Biochemist: How does a small helical protein grip a surface that mixes exposed hydrophobic side chains with amides and charges? It has to cover the greasy parts without leaving polar groups short of partners. Here the target is a tetratricopeptide repeat domain-containing protein from Aureobasidium melanogenum, and the binder is a 90-residue minibinder.

Target sequence: MAEDTRPAFWDAIPINLRNAIEQTVPATILQEKLPKSTEPESLQDKYKQLERLLKNLIRQEERANQRSARQPNQPQPVNPRPSSLIFPLAMLQTETKQYNLAEETYREILLANPPFGFDIAAGSNLIEVLNLQQKYAEAQRLGMQVLSQILKQLGMNSPQYLGCMRKVMQSLIGQNKGWEARQLWKRGMELVASIGDEWVKESDAMQEMGRKIDLLA

Starting binder: DEERDVDILVRLVEKELARFVKRRREYDPDYDFDPDEDPDFLKRIVRHLYRYIRRDQGFEIDFDDPDEVDRVVRMILNLLFLFPFRRRRR

Modelled complex:
Amino acid sequence: MAEDTRPAFWDAIPINLRNAIEQTVPATILQEKLPKSTEPESLQDKYKQLERLLKNLIRQEERANQRSARQPNQPQPVNPRPSSLIFPLAMLQTETKQYNLAEETYREILLANPPFGFDIAAGSNLIEVLNLQQKYAEAQRLGMQVLSQILKQLGMNSPQYLGCMRKVMQSLIGQNKGWEARQLWKRGMELVASIGDEWVKESDAMQEMGRKIDLLA
Amino acid sequence: DEERDVDILVRLVEKELARFVKRRREYDPDYDFDPDEDPDFLKRIVRHLYRYIRRDQGFEIDFDDPDEVDRVVRMILNLLFLFPFRRRRR
Repeated sequence: MAEDTRPAFWDAIPINLRNAIEQTVPATILQEKLPKSTEPESLQDKYKQLERLLKNLIRQEERANQRSARQPNQPQPVNPRPSSLIFPLAMLQTETKQYNLAEETYREILLANPPFGFDIAAGSNLIEVLNLQQKYAEAQRLGMQVLSQILKQLGMNSPQYLGCMRKVMQSLIGQNKGWEARQLWKRGMELVASIGDEWVKESDAMQEMGRKIDLLA
Repeated sequence: DEERDVDILVRLVEKELARFVKRRREYDPDYDFDPDEDPDFLKRIVRHLYRYIRRDQGFEIDFDDPDEVDRVVRMILNLLFLFPFRRRRR
């Protein structure tokens, strides 16, 4: 059980944010740069440290890229790839309620990823950020685009499709469009029923959304 | 050749999924998602994405470029863990 104990720095930090950071930042850098203090730190202090770390690493990559581009006899990259670190940065900006910055960062990801097609994860997270800013009509429009892309890339019976449907329902709820939200919810319930019992959490999430739509009445 | 490429991506994704499941159990010890219990689910998702990238976007993944492969693997992982789901063994 001691090997399953979460390192204290990650206390209260959401698991998906930790995963995104540990996926993109080498473990040796995390061990070197994150504090080893025995005193508890506030969640806000931890977030500030992570934000500084991510921004510093991004700047180091940018400086290295600029030095390479200035060398004579090297071709310039036609489509420079963005740092993998901007995705966890956008997640962190959302957690720290820097919603305007998170929106800008997710849009940068969406614009810069043409070889692999539309970045569903960035698009889906941007819907959430737009809803948090109460930009509901824009969230709805993006959400319909993301649903179309999930259909193309993963299919309608994916949990990613269902999750995006619920984010569109959230935008409709925010616009007080209860009838439209309920029509979408009915389609979602039909799809959940068709995918079988393995997806219990998807069924629970869709039923909870139905209760939220009911509160509009 | 498609199946070889898909199998490479699946193995790389599975390695990272084991880390994520271990981290998830630190927060929720009753978390019971195990990617080894349904290898066909992950392979289906990876194959769908591989075909989309290659056939619909016209992009050839360079499996000799580790940065490019890593970027594709990260895209898959972002899809799997940013859309929370749970699967119970049957």

Structural biologist: Every structure here is predicted, and every verdict on binding is computed from those models rather than measured. Initially, the binder's first helix lies along the target's Ile15 to Glu22, and its second meets target Gln153 and Leu154. The third runs past target Gln23, Phe87 and Phe116, and the tail reaches target Pro159 and Lys201.

Biochemist: What does p.Phe85Thr do in that tail?

Structural biologist: It is predicted to be neutral. Phe85 rests against target Pro159, while threonine finds no lasting partner, so that contact seems dispensable. We stay with the starting design.

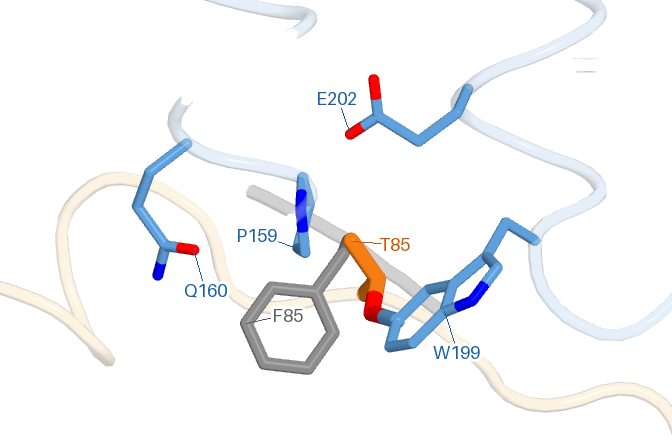
The p.Phe85Thr site, with the old side chain in gray, the new one in orange, and target Pro159, Gln160, Trp199 and Glu202 in blue. Dashes in these pictures mark polar contacts in a single prediction; the text counts only contacts that most of the models share.

Biochemist: And p.Asn78Phe, in the third helix?

Structural biologist: Computed binding goes down sharply. Asn78 hydrogen-bonds to target Gln23 and lies against target Phe87. With phenylalanine, the binder cannot be placed reliably at all. Plausibly the ring is too bulky, and it cannot replace the amide's bond.

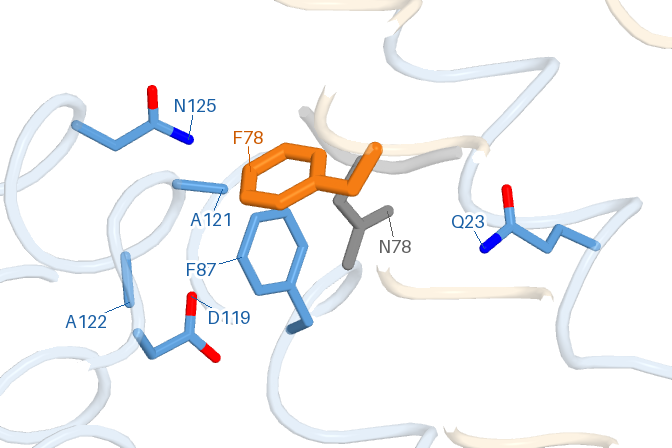
The p.Asn78Phe variant laid onto the earlier pose, near target Gln23, Phe87, Ala121 and Asn125.

Biochemist: How does p.Gln57Asn fare in the second helix?

Structural biologist: Computed binding holds steady. Glutamine touches target Gly117, whereas the shorter amide hydrogen-bonds to the backbone of target Pro115. It looks like an even trade, and Gln57 stays.

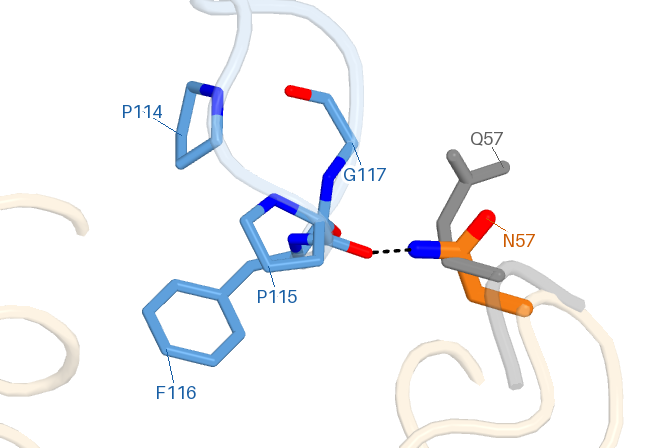
The p.Gln57Asn site beside target Pro115, Phe116 and Gly117.

Biochemist: What about p.Phe59Asn/p.Glu68Asp, in a loop and the third helix?

Structural biologist: Together they are predicted to be neutral, and neither is kept. Phe59 covers target Pro115 and Phe116. Asparagine lets go of Phe116 but still touches Pro115 and hydrogen-bonds to its backbone, perhaps compensating. Asp68 meets Phe116 as the glutamate does.

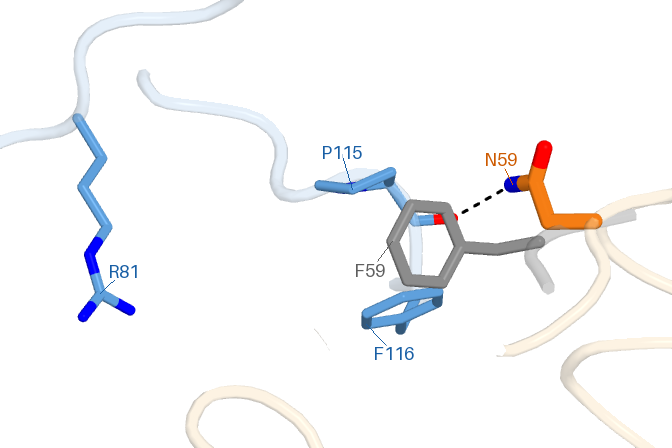
The p.Phe59Asn mutation beside target Arg81, Pro115 and Phe116.

Biochemist: In the first helix, what comes of p.Arg24Lys/p.Tyr27Asp?

Structural biologist: Computed binding is about the same. Arg24 sits near the like charge of target Lys201, while Lys24 lies against target Ile15. Tyr27 contacts target Arg6 and Ile15 and hydrogen-bonds to the Ile13 backbone; aspartate exchanges all that for a salt bridge with target Arg18. Gains and losses may cancel, and the pair is dropped.

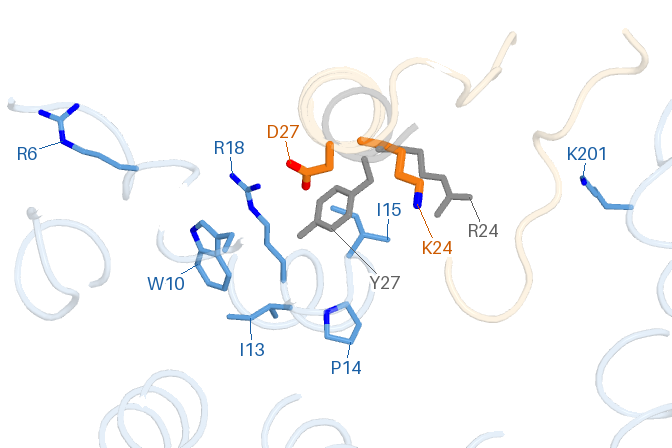
The p.Arg24Lys/p.Tyr27Asp sites with target Arg6, Ile13, Ile15, Arg18 and Lys201.

Biochemist: Back in the third helix, what of p.Asn78Leu?

Structural biologist: That is predicted to be deleterious. The binder shifts, and leucine meets target Ala20, Thr24 and Phe118 instead of Gln23 and Phe87. Binder Arg71 also leaves target Phe116. Leucine is close to asparagine in size, so both hydrophobic replacements suggest that the amide's hydrogen bond helps set the pose.

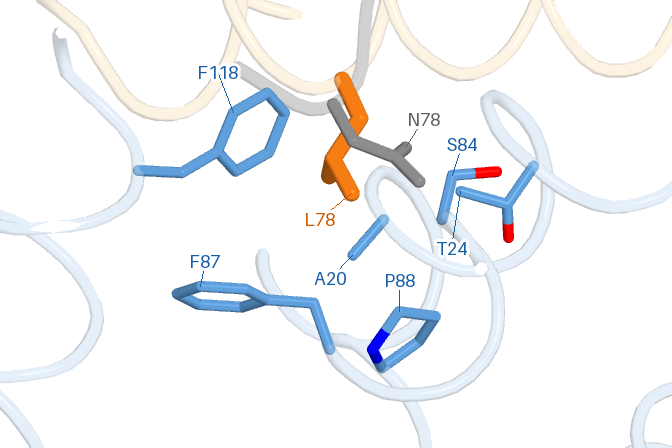
The p.Asn78Leu site, with the old binder laid onto the new pose, near target Ala20, Thr24, Phe87 and Phe118.

Biochemist: What happens with p.His48Arg, in the second helix?

Structural biologist: Computed binding goes up, making this the best design so far. Histidine only grazes target Gln153 and Leu154. Arginine lies against both and hydrogen-bonds to the backbone of target Leu151, Gln153 and Leu154. A helix ends there, and such ends expose carbonyl oxygens, which probably suit a long, positively charged donor.

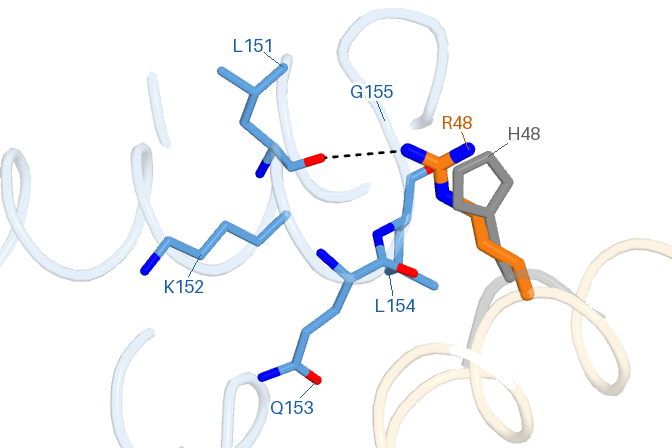
The p.His48Arg site beside target Leu151 through Gly155.

Biochemist: With Arg48 in place, what does p.Arg24Asn/p.Arg86Tyr do to the first helix and tail?

Structural biologist: The pair is predicted to be beneficial, and both mutations join the best design so far. In this background Arg24 touches target Ile15, while Asn24 hydrogen-bonds to target Asn19. Arg86 hardly reaches target Trp199, whereas tyrosine settles against target Lys201. Binder Phe85 gains contact with target Pro159 and Trp199, though binder Tyr52 loses its bond to target Gln149. Shedding positive charge near a lysine may help, but neither mutation can be credited alone.

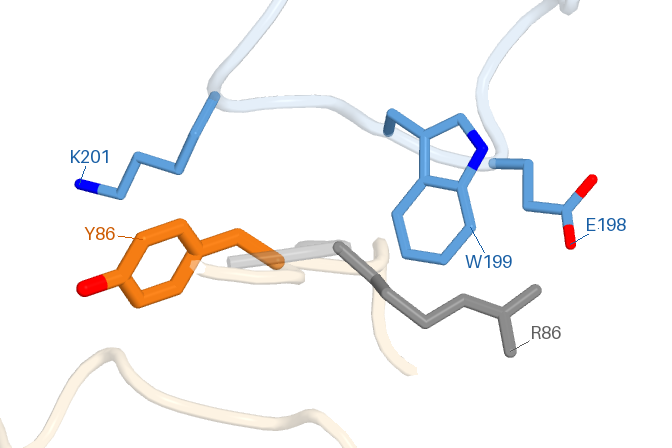
The p.Arg86Tyr mutation with target Glu198, Trp199 and Lys201.

Biochemist: How about p.Leu49Phe, in the second helix?

Structural biologist: Computed binding goes down. Leucine fits against target Gln153 and Leu154, but the ring only brushes Phe116 and Gln153. Neighbouring binder Arg48 also loses its bond to the Gln153 backbone. Shape seems to matter more here than extra hydrophobic area.

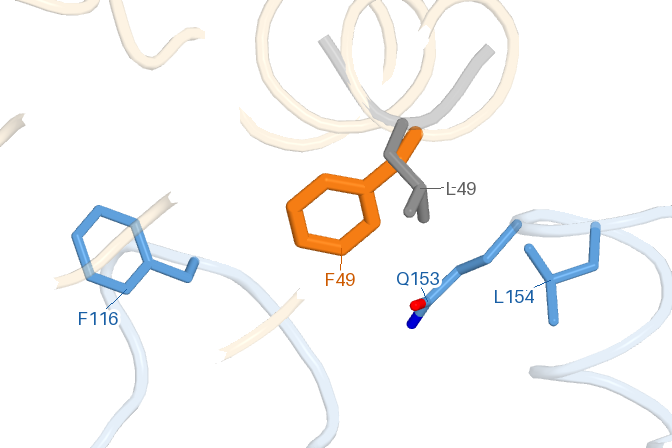
The p.Leu49Phe site with target Phe116, Gln153 and Leu154.

Biochemist: And p.Arg23Pro, in the first helix?

Structural biologist: The prediction is a deleterious one. Despite the nearby positive charge of target Arg18, Arg23 lies against it and Ile15, hydrogen-bonds to target Asn19 and forms a salt bridge with target Glu22. Proline offers none of this and may distort the helix. The binder shifts, leaving proline just brushing target Gln23. Binder Phe20 moves from target Asn19 to Thr24 and Val25, and binder Arg48 loses part of its hold.

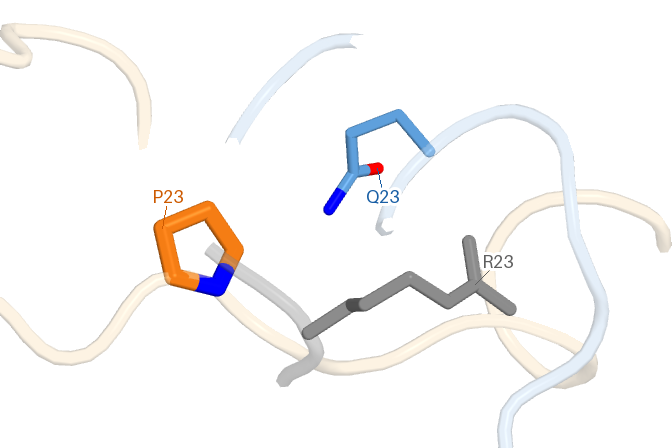
The p.Arg23Pro site near target Gln23, with the old binder laid onto the new pose.

Biochemist: Further along that helix, what does p.Glu26Met give?

Structural biologist: A drop in computed binding. Glu26 has only a light touch on target Arg6 and Arg18 here, and methionine has no stable contact. An acid probably suits those arginines even loosely, and in the starting model it forms a salt bridge with Arg18. Further away, binder Arg74 and Asn78 lose their hydrogen bonds to target Gln23.

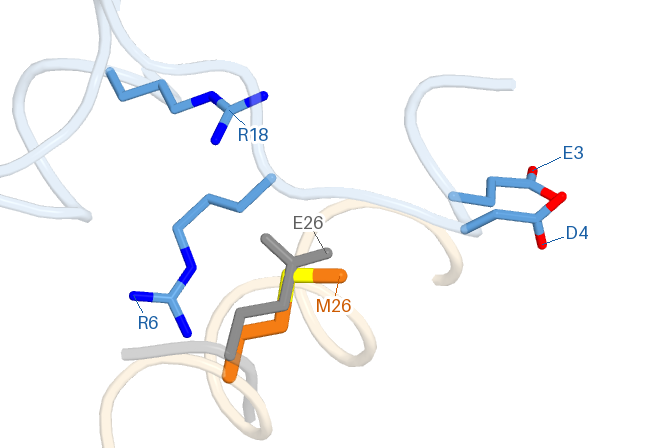
The p.Glu26Met site with target Glu3, Asp4, Arg6 and Arg18.

Biochemist: What about p.Phe59Met, in the loop after the second helix?

Structural biologist: It is predicted to be deleterious. Methionine keeps target Pro115 but loses Phe116. Asparagine also loses that contact in its neutral paired trial, but it adds a backbone hydrogen bond. Methionine's lack of any such local compensation may explain the difference.

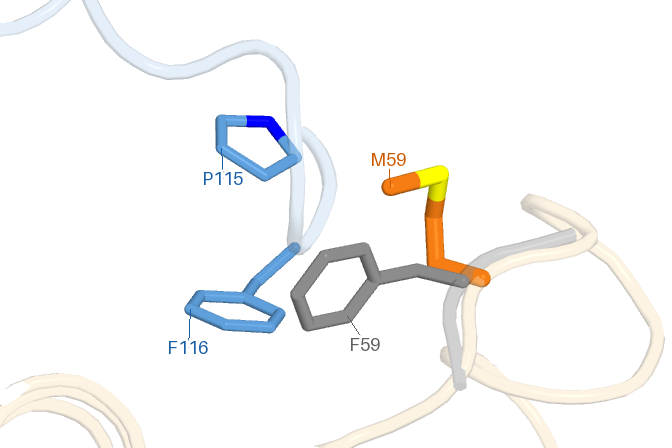
The p.Phe59Met site beside target Pro115 and Phe116.

Biochemist: How does p.Arg23Tyr/p.Arg87Asn fare, spanning the first helix and tail?

Structural biologist: Computed binding falls. Tyr23 preserves contact with target Ile15 and Arg18, but loses the bond to Asn19 and has a hydrogen bond to Glu22 in place of the salt bridge. Arg87 pairs with target Glu198, whereas asparagine merely skims Glu198 through Glu202. The lost charge pairs are a likely cause, though the blame cannot be divided.

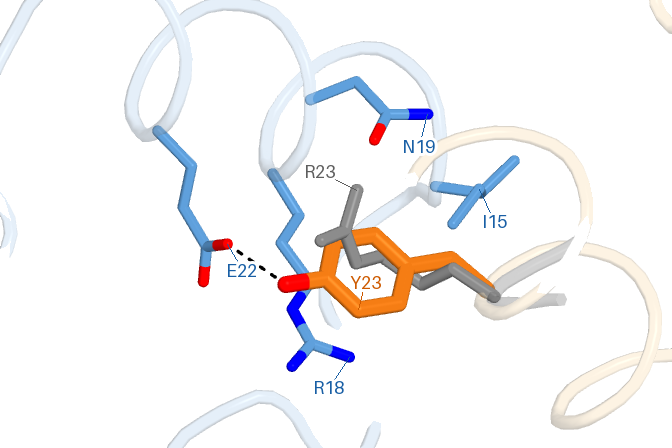
The p.Arg23Tyr mutation with target Ile15, Arg18, Asn19 and Glu22.

Biochemist: In the third helix, what does p.Arg74Asn do?

Structural biologist: It is predicted to be neutral, so arginine stays. Arg74 touches target Gln23, Thr24 and Ser84, and its backbone hydrogen-bonds to Gln23. Asparagine keeps that bond and adds one from its side chain to Gln23, while giving up Thr24 and Ser84. Elsewhere, binder Asp28 gains a salt bridge with target Lys201.

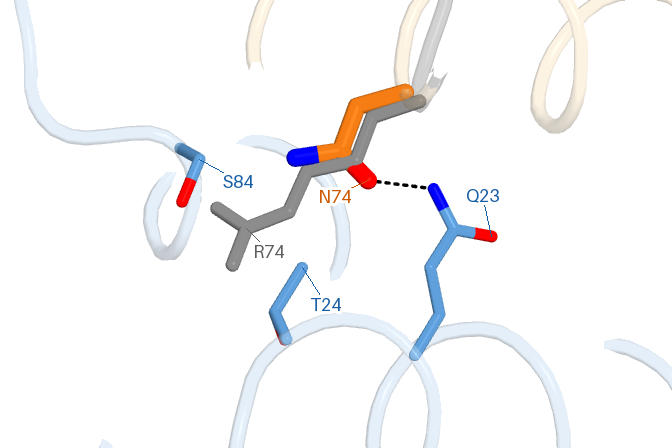
The p.Arg74Asn site with target Gln23, Thr24 and Ser84.

Biochemist: And p.Leu80Ile, in the same helix?

Structural biologist: Down goes computed binding. Leucine scarcely meets target Gln160, and isoleucine has no persistent target contact, so these contacts explain little. Branching close to the backbone might disturb the helix or the binder's own packing, but that is conjecture.

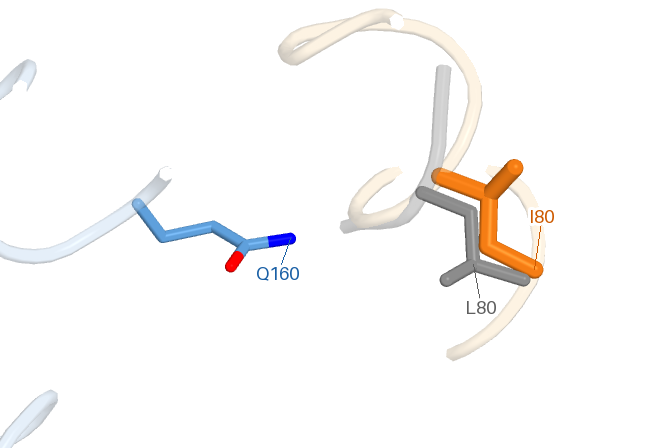
The p.Leu80Ile site near target Gln160.

Biochemist: What follows from reversing a charge with p.Arg74Glu?

Structural biologist: Computed binding is essentially unchanged, and the mutation is set aside. Glutamate retains target Ser84 but loses Thr24 and Gln23, including the backbone hydrogen bond. Binder Tyr52 regains its bond to target Gln149, and binder Phe81 meets target Ala20. With a base, an amide and an acid all tolerated, this position seems undemanding.

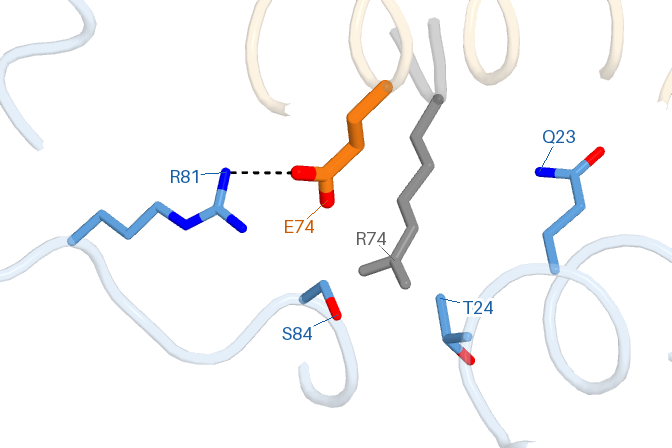
The p.Arg74Glu site with target Gln23, Thr24, Arg81 and Ser84.

Biochemist: What does p.Phe59Tyr do in the loop?

Structural biologist: It is predicted to be beneficial and becomes the best design so far. Tyrosine covers target Pro115 and Phe116 just as phenylalanine does. Elsewhere, binder Arg23 gains packing with target Asn19, and binder Glu26 with target Arg6. The hydroxyl shows no hydrogen bond to the target, so the local contacts leave the gain unexplained.

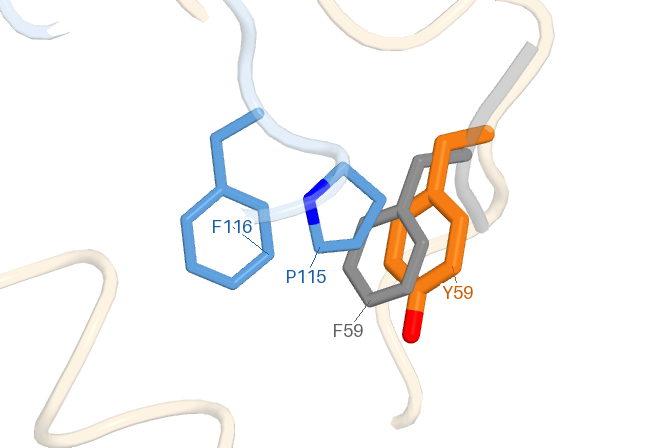
The p.Phe59Tyr site beside target Pro115 and Phe116.

Biochemist: Which design comes out best overall?

Structural biologist: The one carrying p.Arg24Asn/p.His48Arg/p.Phe59Tyr/p.Arg86Tyr. Its computed binding is far above that of the starting design, and its interface is predicted with confidence.

Final binder: DEERDVDILVRLVEKELARFVKRNREYDPDYDFDPDEDPDFLKRIVRRLYRYIRRDQGYEIDFDDPDEVDRVVRMILNLLFLFPFYRRRR

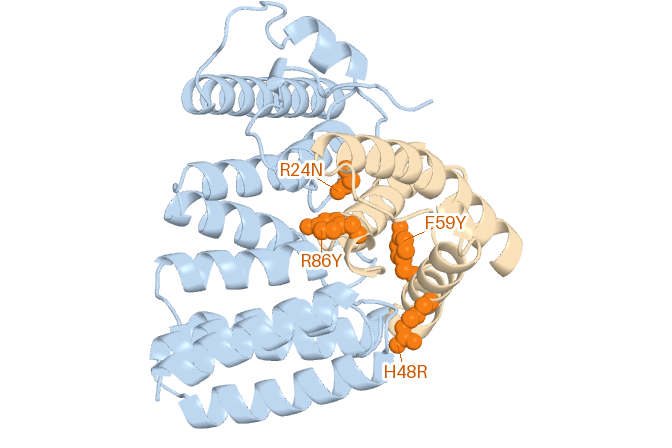
The whole final complex, with the target in pale blue, the binder in pale orange and the side chains that differ from the start as orange spheres.

Biochemist: So what does this target want from a binder?

Structural biologist: The predictions favor a long, positive donor at binder position 48, facing the backbone of target Leu151 to Leu154, with leucine beside it at 49. They favor an aromatic ring at 59, preferably tyrosine, over target Pro115 and Phe116. Binder Ile53, Val72 and Met75 also surround Phe116, though they are untested.

The polar positions call for matching partners: a small amide at binder 78 for target Gln23, arginine at 23 for target Asn19 and Glu22, and an acid at 26 near target Arg6 and Arg18. Asn24 and Tyr86 are favored as a pair, although Asn24 has no lasting target contact in the final model. Arg87 seems worth keeping near the target's Glu198 and Glu202, with evidence only from a paired trial. Binder positions 57, 74 and 85 tolerate the changes tried.

The predictions argue against hydrophobic replacements at binder 78, proline at 23, methionine at 26 or 59, phenylalanine at 49 and isoleucine at 80.